# Shaping a minibinder against a bacterial DUF1364 protein

This site on a bacterial DUF1364 domain-containing protein poses a mixed chemical problem. Tryptophans, methionines and aliphatic side chains lie alongside a strand edge with backbone groups to satisfy and a loop bearing arginines. A binder has to accommodate all three surfaces at once. Every structure and outcome here is computed, and none is confirmed by experiment.

Target: MRIIFPVKKLTAIQKSAKGENCTLRIPGVCTGDQATVVLCHAPYPGRFGSRKHNWWAAYGCSACHDHIDHRDGYHPLTEFDWMPAIHETQTKLIEKGLMTVTA

Starting minibinder, 77 residues: MEKDKSKLTFTIKADGEEIIITIELDGNRLYVKIIDDDGDPYYYEFEPKSEEVIDMVREGRADDIINLLILIFFPPQ

Predicted complex (target, then binder):
């Protein structure tokens, strides 16, 4: 067994993004091309988030995804961009049975 | 009702793993404990500026879990 486990294998959550609406909708960037939508991991506050979790993420078209990954620090997204995108994505994950929250 | 110690625990199941989140109100501070399958507990604490988050924890309201998760990860400044 290696010291570093590989990232978890592609999960149903990651696969669920294809065909969905882009939730990031970055003005001037977003194409809205549903065929290119992937799961984009959202930032965590402060010290939490040494691991990326697919349930803390947003569906984003390839244009929005490239913008986040390639141009972070030039035009960073704020919580006002991420909060509604995460909300919309988690709503879909729960609807699809891919994310369950019980109290 | 003058007791300011309330606790809300919920479980997220996703990607074949289980994440347990405990939110505890003690005075005016929220203490968040997150345990996943792979690691030691992670602790996060802050003072919420909004009574809405405090009321959710105090009343045990879990009906809008998505909003609660978002608010504890993006707390008001």
């Amino acid at each position: 067994m290696r010291i570093i486990f590989p990232v978890k294998k592609l999960t149903a959550i990651q696969k669920s993004a294809k065909g969905e609406n882009c939730t990031l909708r970055i003005p001037g960037v977003c194409t809205g091309d549903q065929a290119t939508v992937v799961l984009c991991h959202a930032p965590y506050p402060g010290r939490f988030g040494s691991r990326k979790h697919n349930w803390w993420a947003a569906y984003g078209c390839s244009a929005c995804h490239d913008h986040i990954d390639h141009r972070d620090g030039y035009h960073p997204l704020t919580e006002f961009d991420w909060m509604p995108a995460i909300h919309e994505t988690q709503t879909k994950l729960i609807e699809k049975g891919l994310m369950t929250v019980t109290a | 009702m003058e007791k300011d110690k309330s606790k809300l625990t919920f479980t997220i199941k996703a990607d074949g793993e289980e994440i347990i989140i405990t939110i505890e109100l003690d005075g005016n501070r929220l203490y968040v404990k997150i345990i996943d399958d792979d690691g030691d507990p992670y602790y996060y604490e802050f003072e919420p500026k909004s009574e809405e988050v405090i009321d959710m924890v105090r009343e045990g309201r879990a009906d809008d879990i998505i909003n609660l998760l978002i608010l504890i990860f993006f707390p008001p400044q």

At the start, the binder's first strand pairs with target Thr100 and Thr102, while its second helix lies against target Trp56, Met83 and His87.

## Round 1: Phe73Ile

Phe73Ile, in the binder's second helix, is predicted to be helpful and becomes the running best. Phenylalanine touches target Tyr44, Pro45 and Trp56, whereas isoleucine meets Trp55 and Trp56. Binder Leu71 also reaches target Met83, although polar links to target Arg51 and His87 disappear. The smaller, branched side chain may let the helix settle closer to the tryptophans.

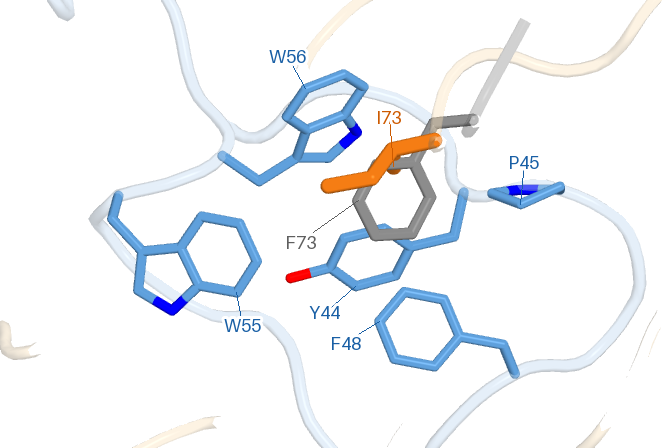
Phe73Ile, with the old side chain gray, the new one orange, and target Tyr44, Pro45, Phe48, Trp55 and Trp56 blue. Here and below, any dashes link polar atoms that lie close in one sampled model; a bond that most other predictions lack is treated as absent in the text.

## Round 2: Leu8Val

The calculation disfavors Leu8Val in the first strand, so leucine stays. Leucine only grazes target Ala103, and valine makes no lasting contact. Binder Leu71 and Ile73 lose target Met83 and Trp55 respectively, suggesting that this position helps support the helix.

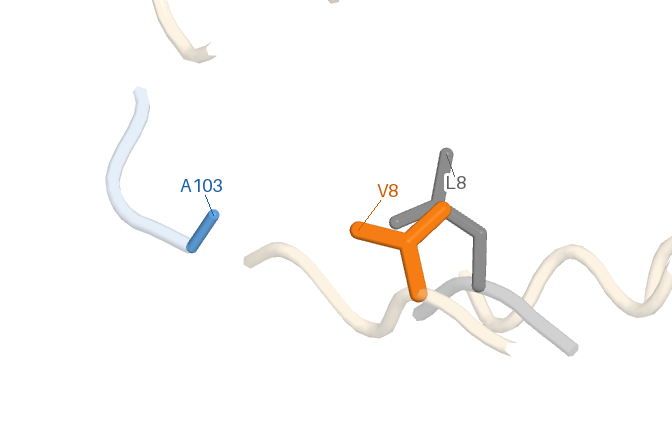
Leu8Val beside target Ala103.

## Round 3: Thr11Tyr/Ala14Val/Asp15Tyr

Thr11Tyr/Ala14Val/Asp15Tyr, spanning the first strand and following loop, is predicted to be very damaging and is dropped. Beforehand, binder Thr11 pairs with the backbone of target Thr102, binder Ala14 rests on target Trp55 and Met99, and binder Asp15 hydrogen-bonds to target Thr11 and Asn54. The variant cannot be placed reliably. Added bulk or lost hydrogen bonds could be responsible, but no swap can be singled out.

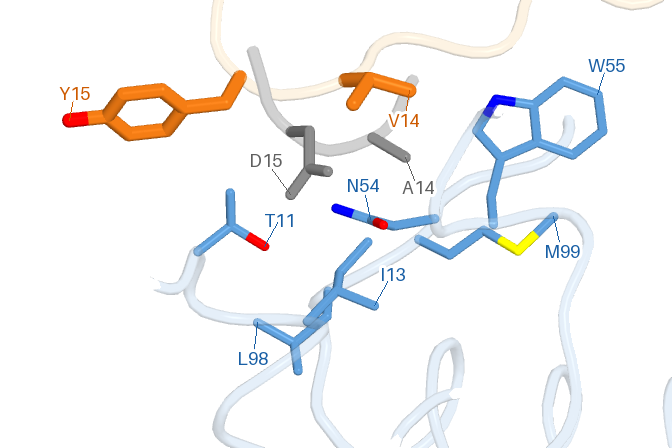
Asp15Tyr and Ala14Val laid onto the earlier pose, near target Thr11, Ile13, Asn54, Trp55 and Met99.

## Round 4: Phe10Tyr

Phe10Tyr, in the first strand, is predicted to be harmful and is not kept. Phenylalanine brushes target Val101, Thr102 and Ala103, while tyrosine sits more firmly on Ala103. Binder Asn67 regains its hydrogen bond to target His87, but binder Leu71 leaves target Met83. The hydroxyl may suit these nonpolar surroundings poorly, though the contacts give no clear explanation.

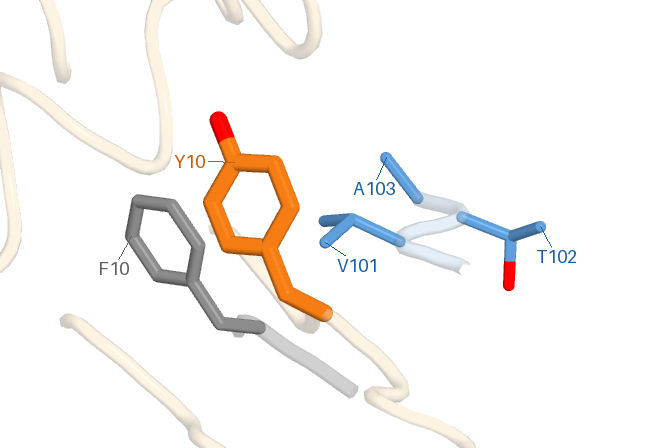
Phe10Tyr alongside target Val101, Thr102 and Ala103.

## Round 5: Phe10His/Ala14Leu/Ile66Met

Phe10His/Ala14Leu/Ile66Met is strongly disfavored by the calculation and is discarded. It alters two first-strand positions facing the target's strand and Trp55, plus a helix position that contacts target His87, Gln90 and Ile94. No dependable complex emerges. Binder Ala14 is enlarged here as in round 3, which hints at limited room, but neither round isolates it.

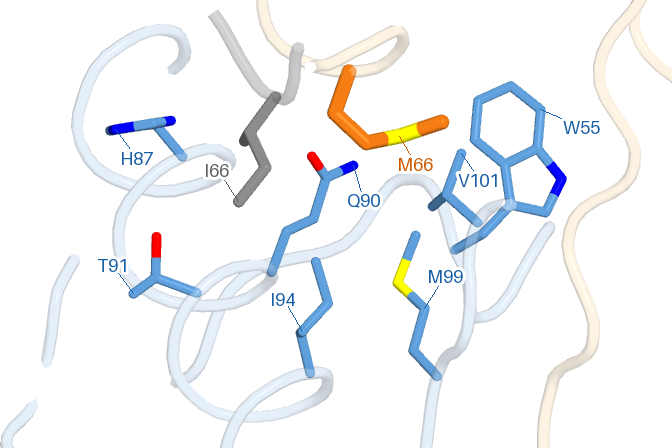
Ile66Met among target residues including His87, Gln90, Thr91 and Ile94.

## Round 6: Ile70Phe

In the second helix, Ile70Phe is predicted to be damaging, so isoleucine remains. It spans target Trp56, Met83, Ile86 and His87, of which phenylalanine keeps only the first two. Binder Leu71, Ile73 and Phe74 also lose contacts, as though the rigid ring props the helix away.

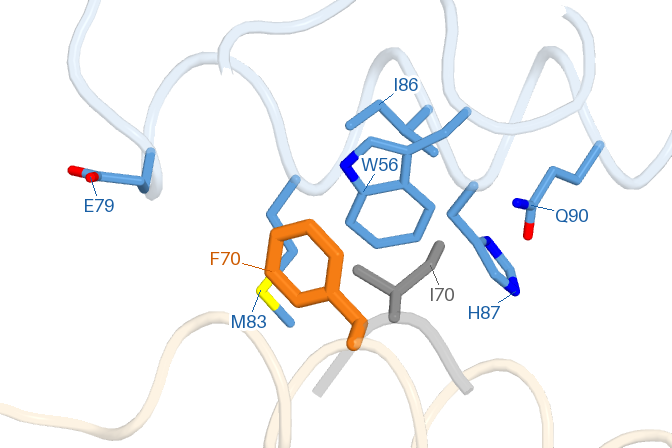
Ile70Phe facing target Trp56, Met83, Ile86 and His87.

## Round 7: Tyr42Lys/Ile70Met/Pro75Met

Tyr42Lys/Ile70Met/Pro75Met is predicted to be tolerated, leaving the running best unchanged. Binder Met70 keeps all of isoleucine's partners, perhaps because it can flex where phenylalanine cannot. In the fourth strand, position 42 trades target Phe48 for Gly49, while loop position 75 shifts its faint contact from target Pro45 to Arg47. Gains and losses could be cancelling.

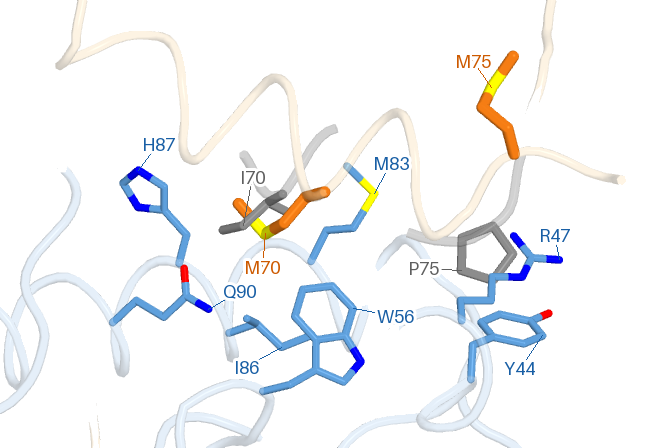
Ile70Met and Pro75Met with target Arg47, Trp56, Met83, Ile86 and His87.

## Round 8: Glu17Leu

The second-strand swap Glu17Leu is predicted to be harmless but is not adopted. Glutamate forms a salt bridge with target Arg51 and a hydrogen bond with His53, whereas leucine merely skims Arg51. These polar links seem to add little, possibly because water competes for them.

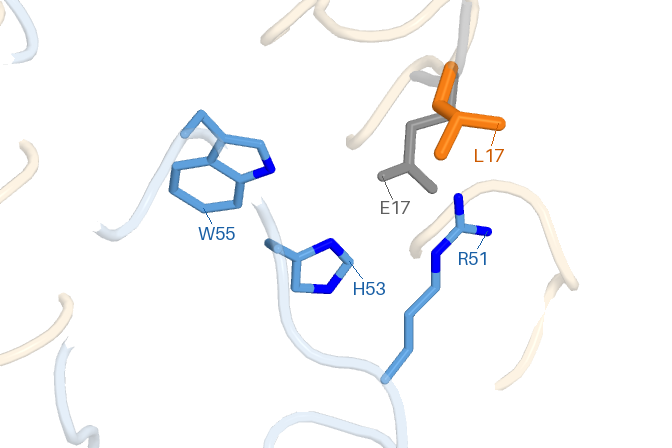
Glu17Leu near target Arg51, His53 and Trp55.

## Round 9: Ile12Trp

Ile12Trp, in the first strand, is predicted to be severely harmful and is rejected. Isoleucine nestles among target Trp55, Met99 and Val101. With tryptophan, the binder's placement becomes uncertain. The indole is probably too large to fit while the strands stay paired.

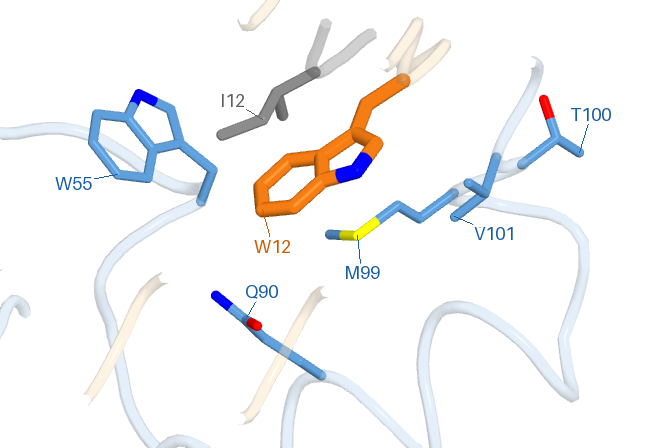
Ile12Trp with target Trp55, Met99, Thr100 and Val101.

## Round 10: Tyr42Trp

The calculation is indifferent to Tyr42Trp, and tyrosine stays. The larger ring retains target Phe48 and adds target Tyr44 and Pro45, while binder Leu71 loses target Met83. Covering more of this loop brings no net predicted benefit.

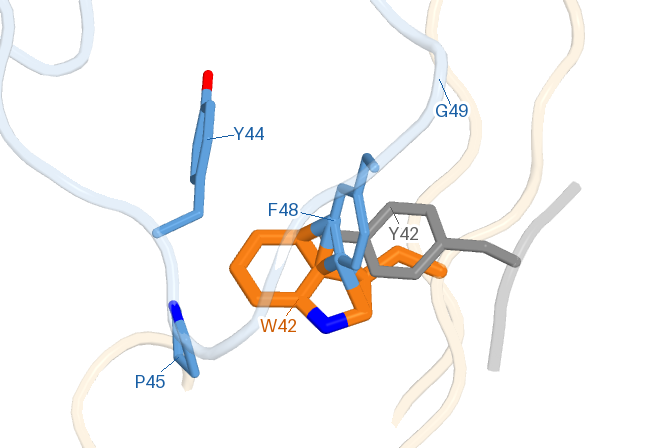
Tyr42Trp against target Tyr44, Pro45, Phe48 and Gly49.

## Round 11: Ala62Pro

Ala62Pro, in the loop before the second helix, is predicted to be advantageous and joins the running best. Neither residue holds a contact with the target, but nearby binder Ile65 now reaches target Thr102 and Ala103. Proline restricts the backbone and may help position the start of the helix.

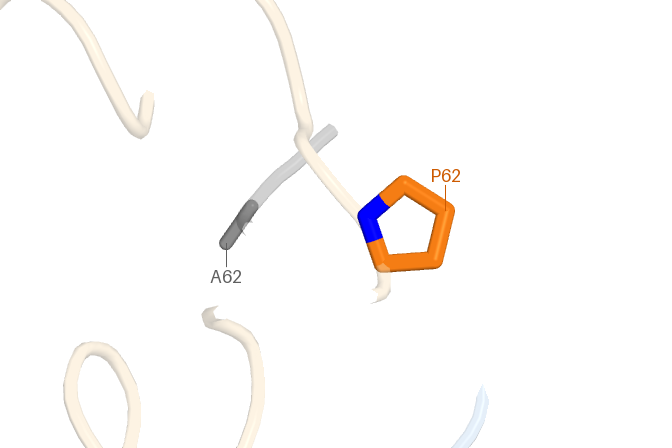
Ala62Pro, with the old binder laid onto the new pose and no target residue close enough to draw.

## Round 12: Tyr42Glu

Tyr42Glu is disfavored by the calculation and set aside. In the running best, tyrosine now lies against target Arg47 and Gly49. Glutamate instead makes a salt bridge with target Arg51 and a hydrogen bond with His53. Despite some new packing elsewhere, binder Ile12, Ala14 and Ile65 lose contacts in and beside the target's strand, so the new pairing may pull the binder out of place.

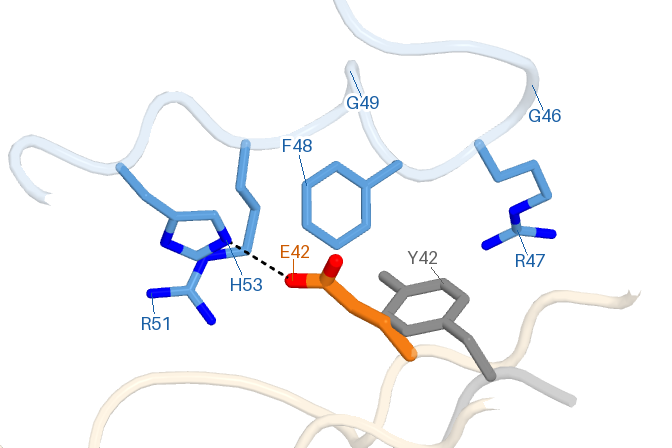
Tyr42Glu beside target Arg47, Phe48, Gly49, Arg51 and His53.

## Round 13: Tyr42Thr

At the same position, Tyr42Thr is predicted to be tolerated, without displacing the running best. Threonine gives up target Gly49 but still touches Arg47 and hydrogen-bonds to its backbone. An aromatic ring appears dispensable here.

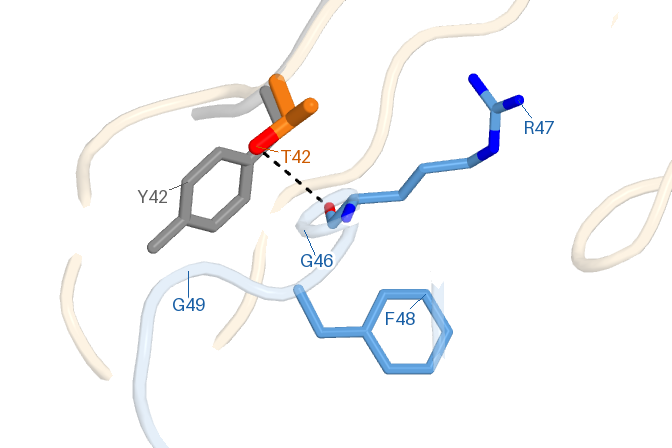
Tyr42Thr with target Gly46, Arg47, Phe48 and Gly49.

## Round 14: Phe10Leu/Ile12Leu/Phe74Leu

Phe10Leu/Ile12Leu/Phe74Leu is favored by the calculation, and all three swaps carry forward. Position 10 moves from target Val101 to Ala103, and position 12 adds target Met99 to Trp55 and Val101. Just past the helix, position 74 keeps target Trp56 and Glu79 but releases Met83, while the backbone of binder Gln77 gains a hydrogen bond to target Glu79. The leucines may fit together more easily, though their separate effects are unknown.

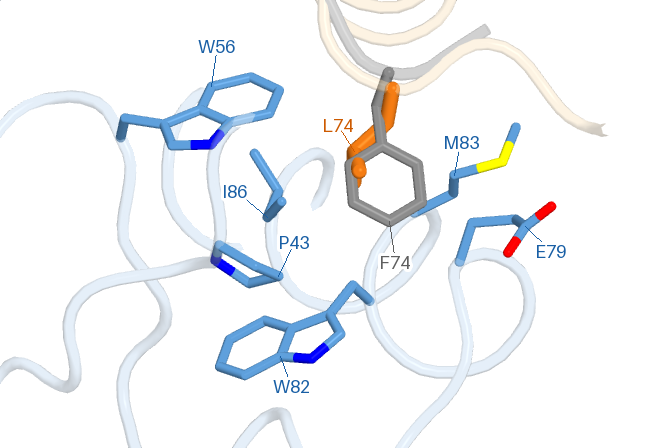
Phe74Leu near target Trp56, Glu79, Trp82 and Met83.

## Round 15: Asp40Asn/Tyr42Glu/Ile70Arg

Asp40Asn/Tyr42Glu/Ile70Arg is predicted to be highly damaging and is dropped. Loop position 40 has no stable target contact either way. Position 42 exchanges packing on target Arg47 and Phe48, and a hydrogen bond to the Phe48 backbone, for glancing contacts. Binder Arg70 keeps only target Met83 from isoleucine's patch. A charge there is plausibly costly, but Tyr42Glu, already disfavored alone, may share the blame.

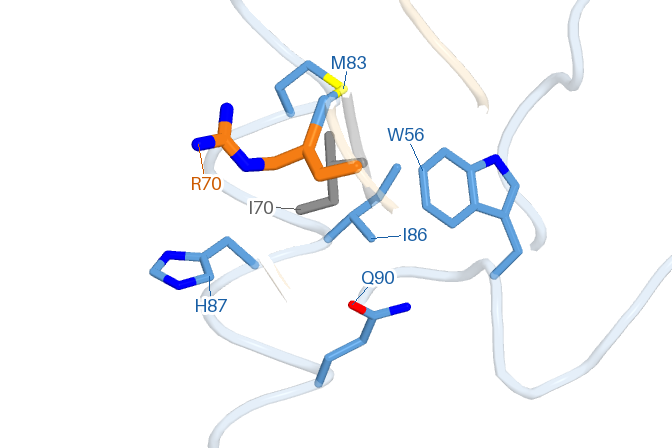
Ile70Arg opposite target Trp56, Met83, Ile86 and His87.

## Round 16: Thr22Val

Thr22Val, in the second strand, is predicted to be neutral, and threonine is retained. Neither side chain engages the target. Elsewhere, binder Leu74 gains target Trp82 and Met83 and binder Ala14 loses target Met99, with no evident net effect.

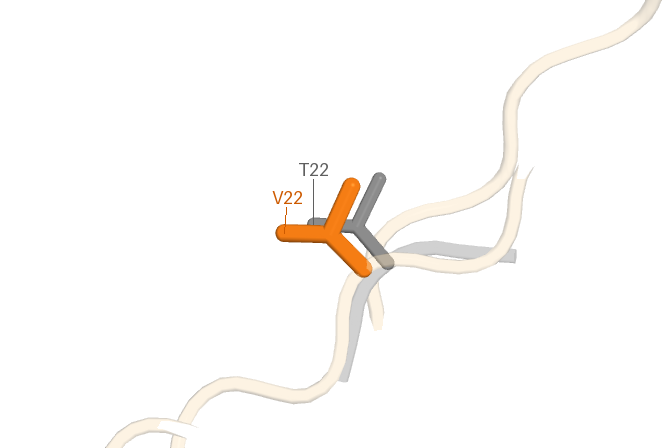
Thr22Val, with no target residue near enough to show.

## The final design and what the predictions favor

The overall best comes from round 14 and carries Phe10Leu/Ile12Leu/Ala62Pro/Phe73Ile/Phe74Leu. The calculation strongly favors it over the start and models its interface with confidence.

Final sequence: MEKDKSKLTLTLKADGEEIIITIELDGNRLYVKIIDDDGDPYYYEFEPKSEEVIDMVREGRPDDIINLLILIILPPQ

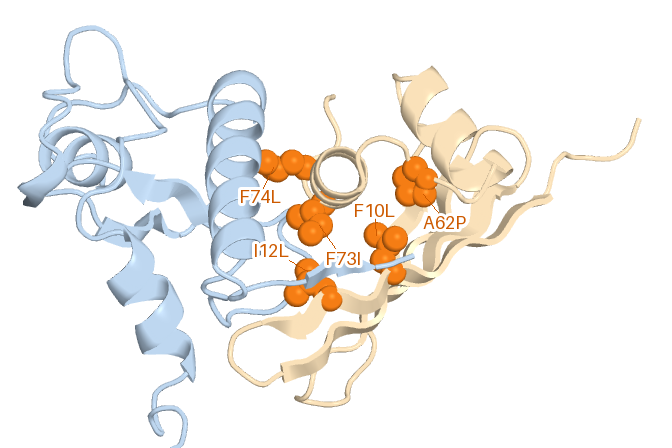
The final complex, with the target pale blue, the binder pale orange and side chains that differ from the start as orange spheres.

The predictions favor a binder that pairs with the target's strand through the backbone of positions 11 and 13 and covers the tryptophans with modest aliphatic side chains. On that binder strand, this means leucines at 10 and 12 and a small residue at 14, followed by Asp15 hydrogen-bonding to target Asn54. In and around the helix, isoleucines at 65, 66, 70 and 73 and leucine at 74 carry the packing, with proline at 62 apparently helping indirectly. The arginine-bearing target loop is more forgiving: binder position 42 accepts tyrosine, tryptophan or threonine, and the salt bridge from position 17 is optional.

The predictions argue against tryptophan at binder position 12, phenylalanine at 70, tyrosine at 10, glutamate at 42 and shortening Leu8. Charge at 70 and extra bulk at 14 or 15 also look risky, although that evidence comes only from combined swaps.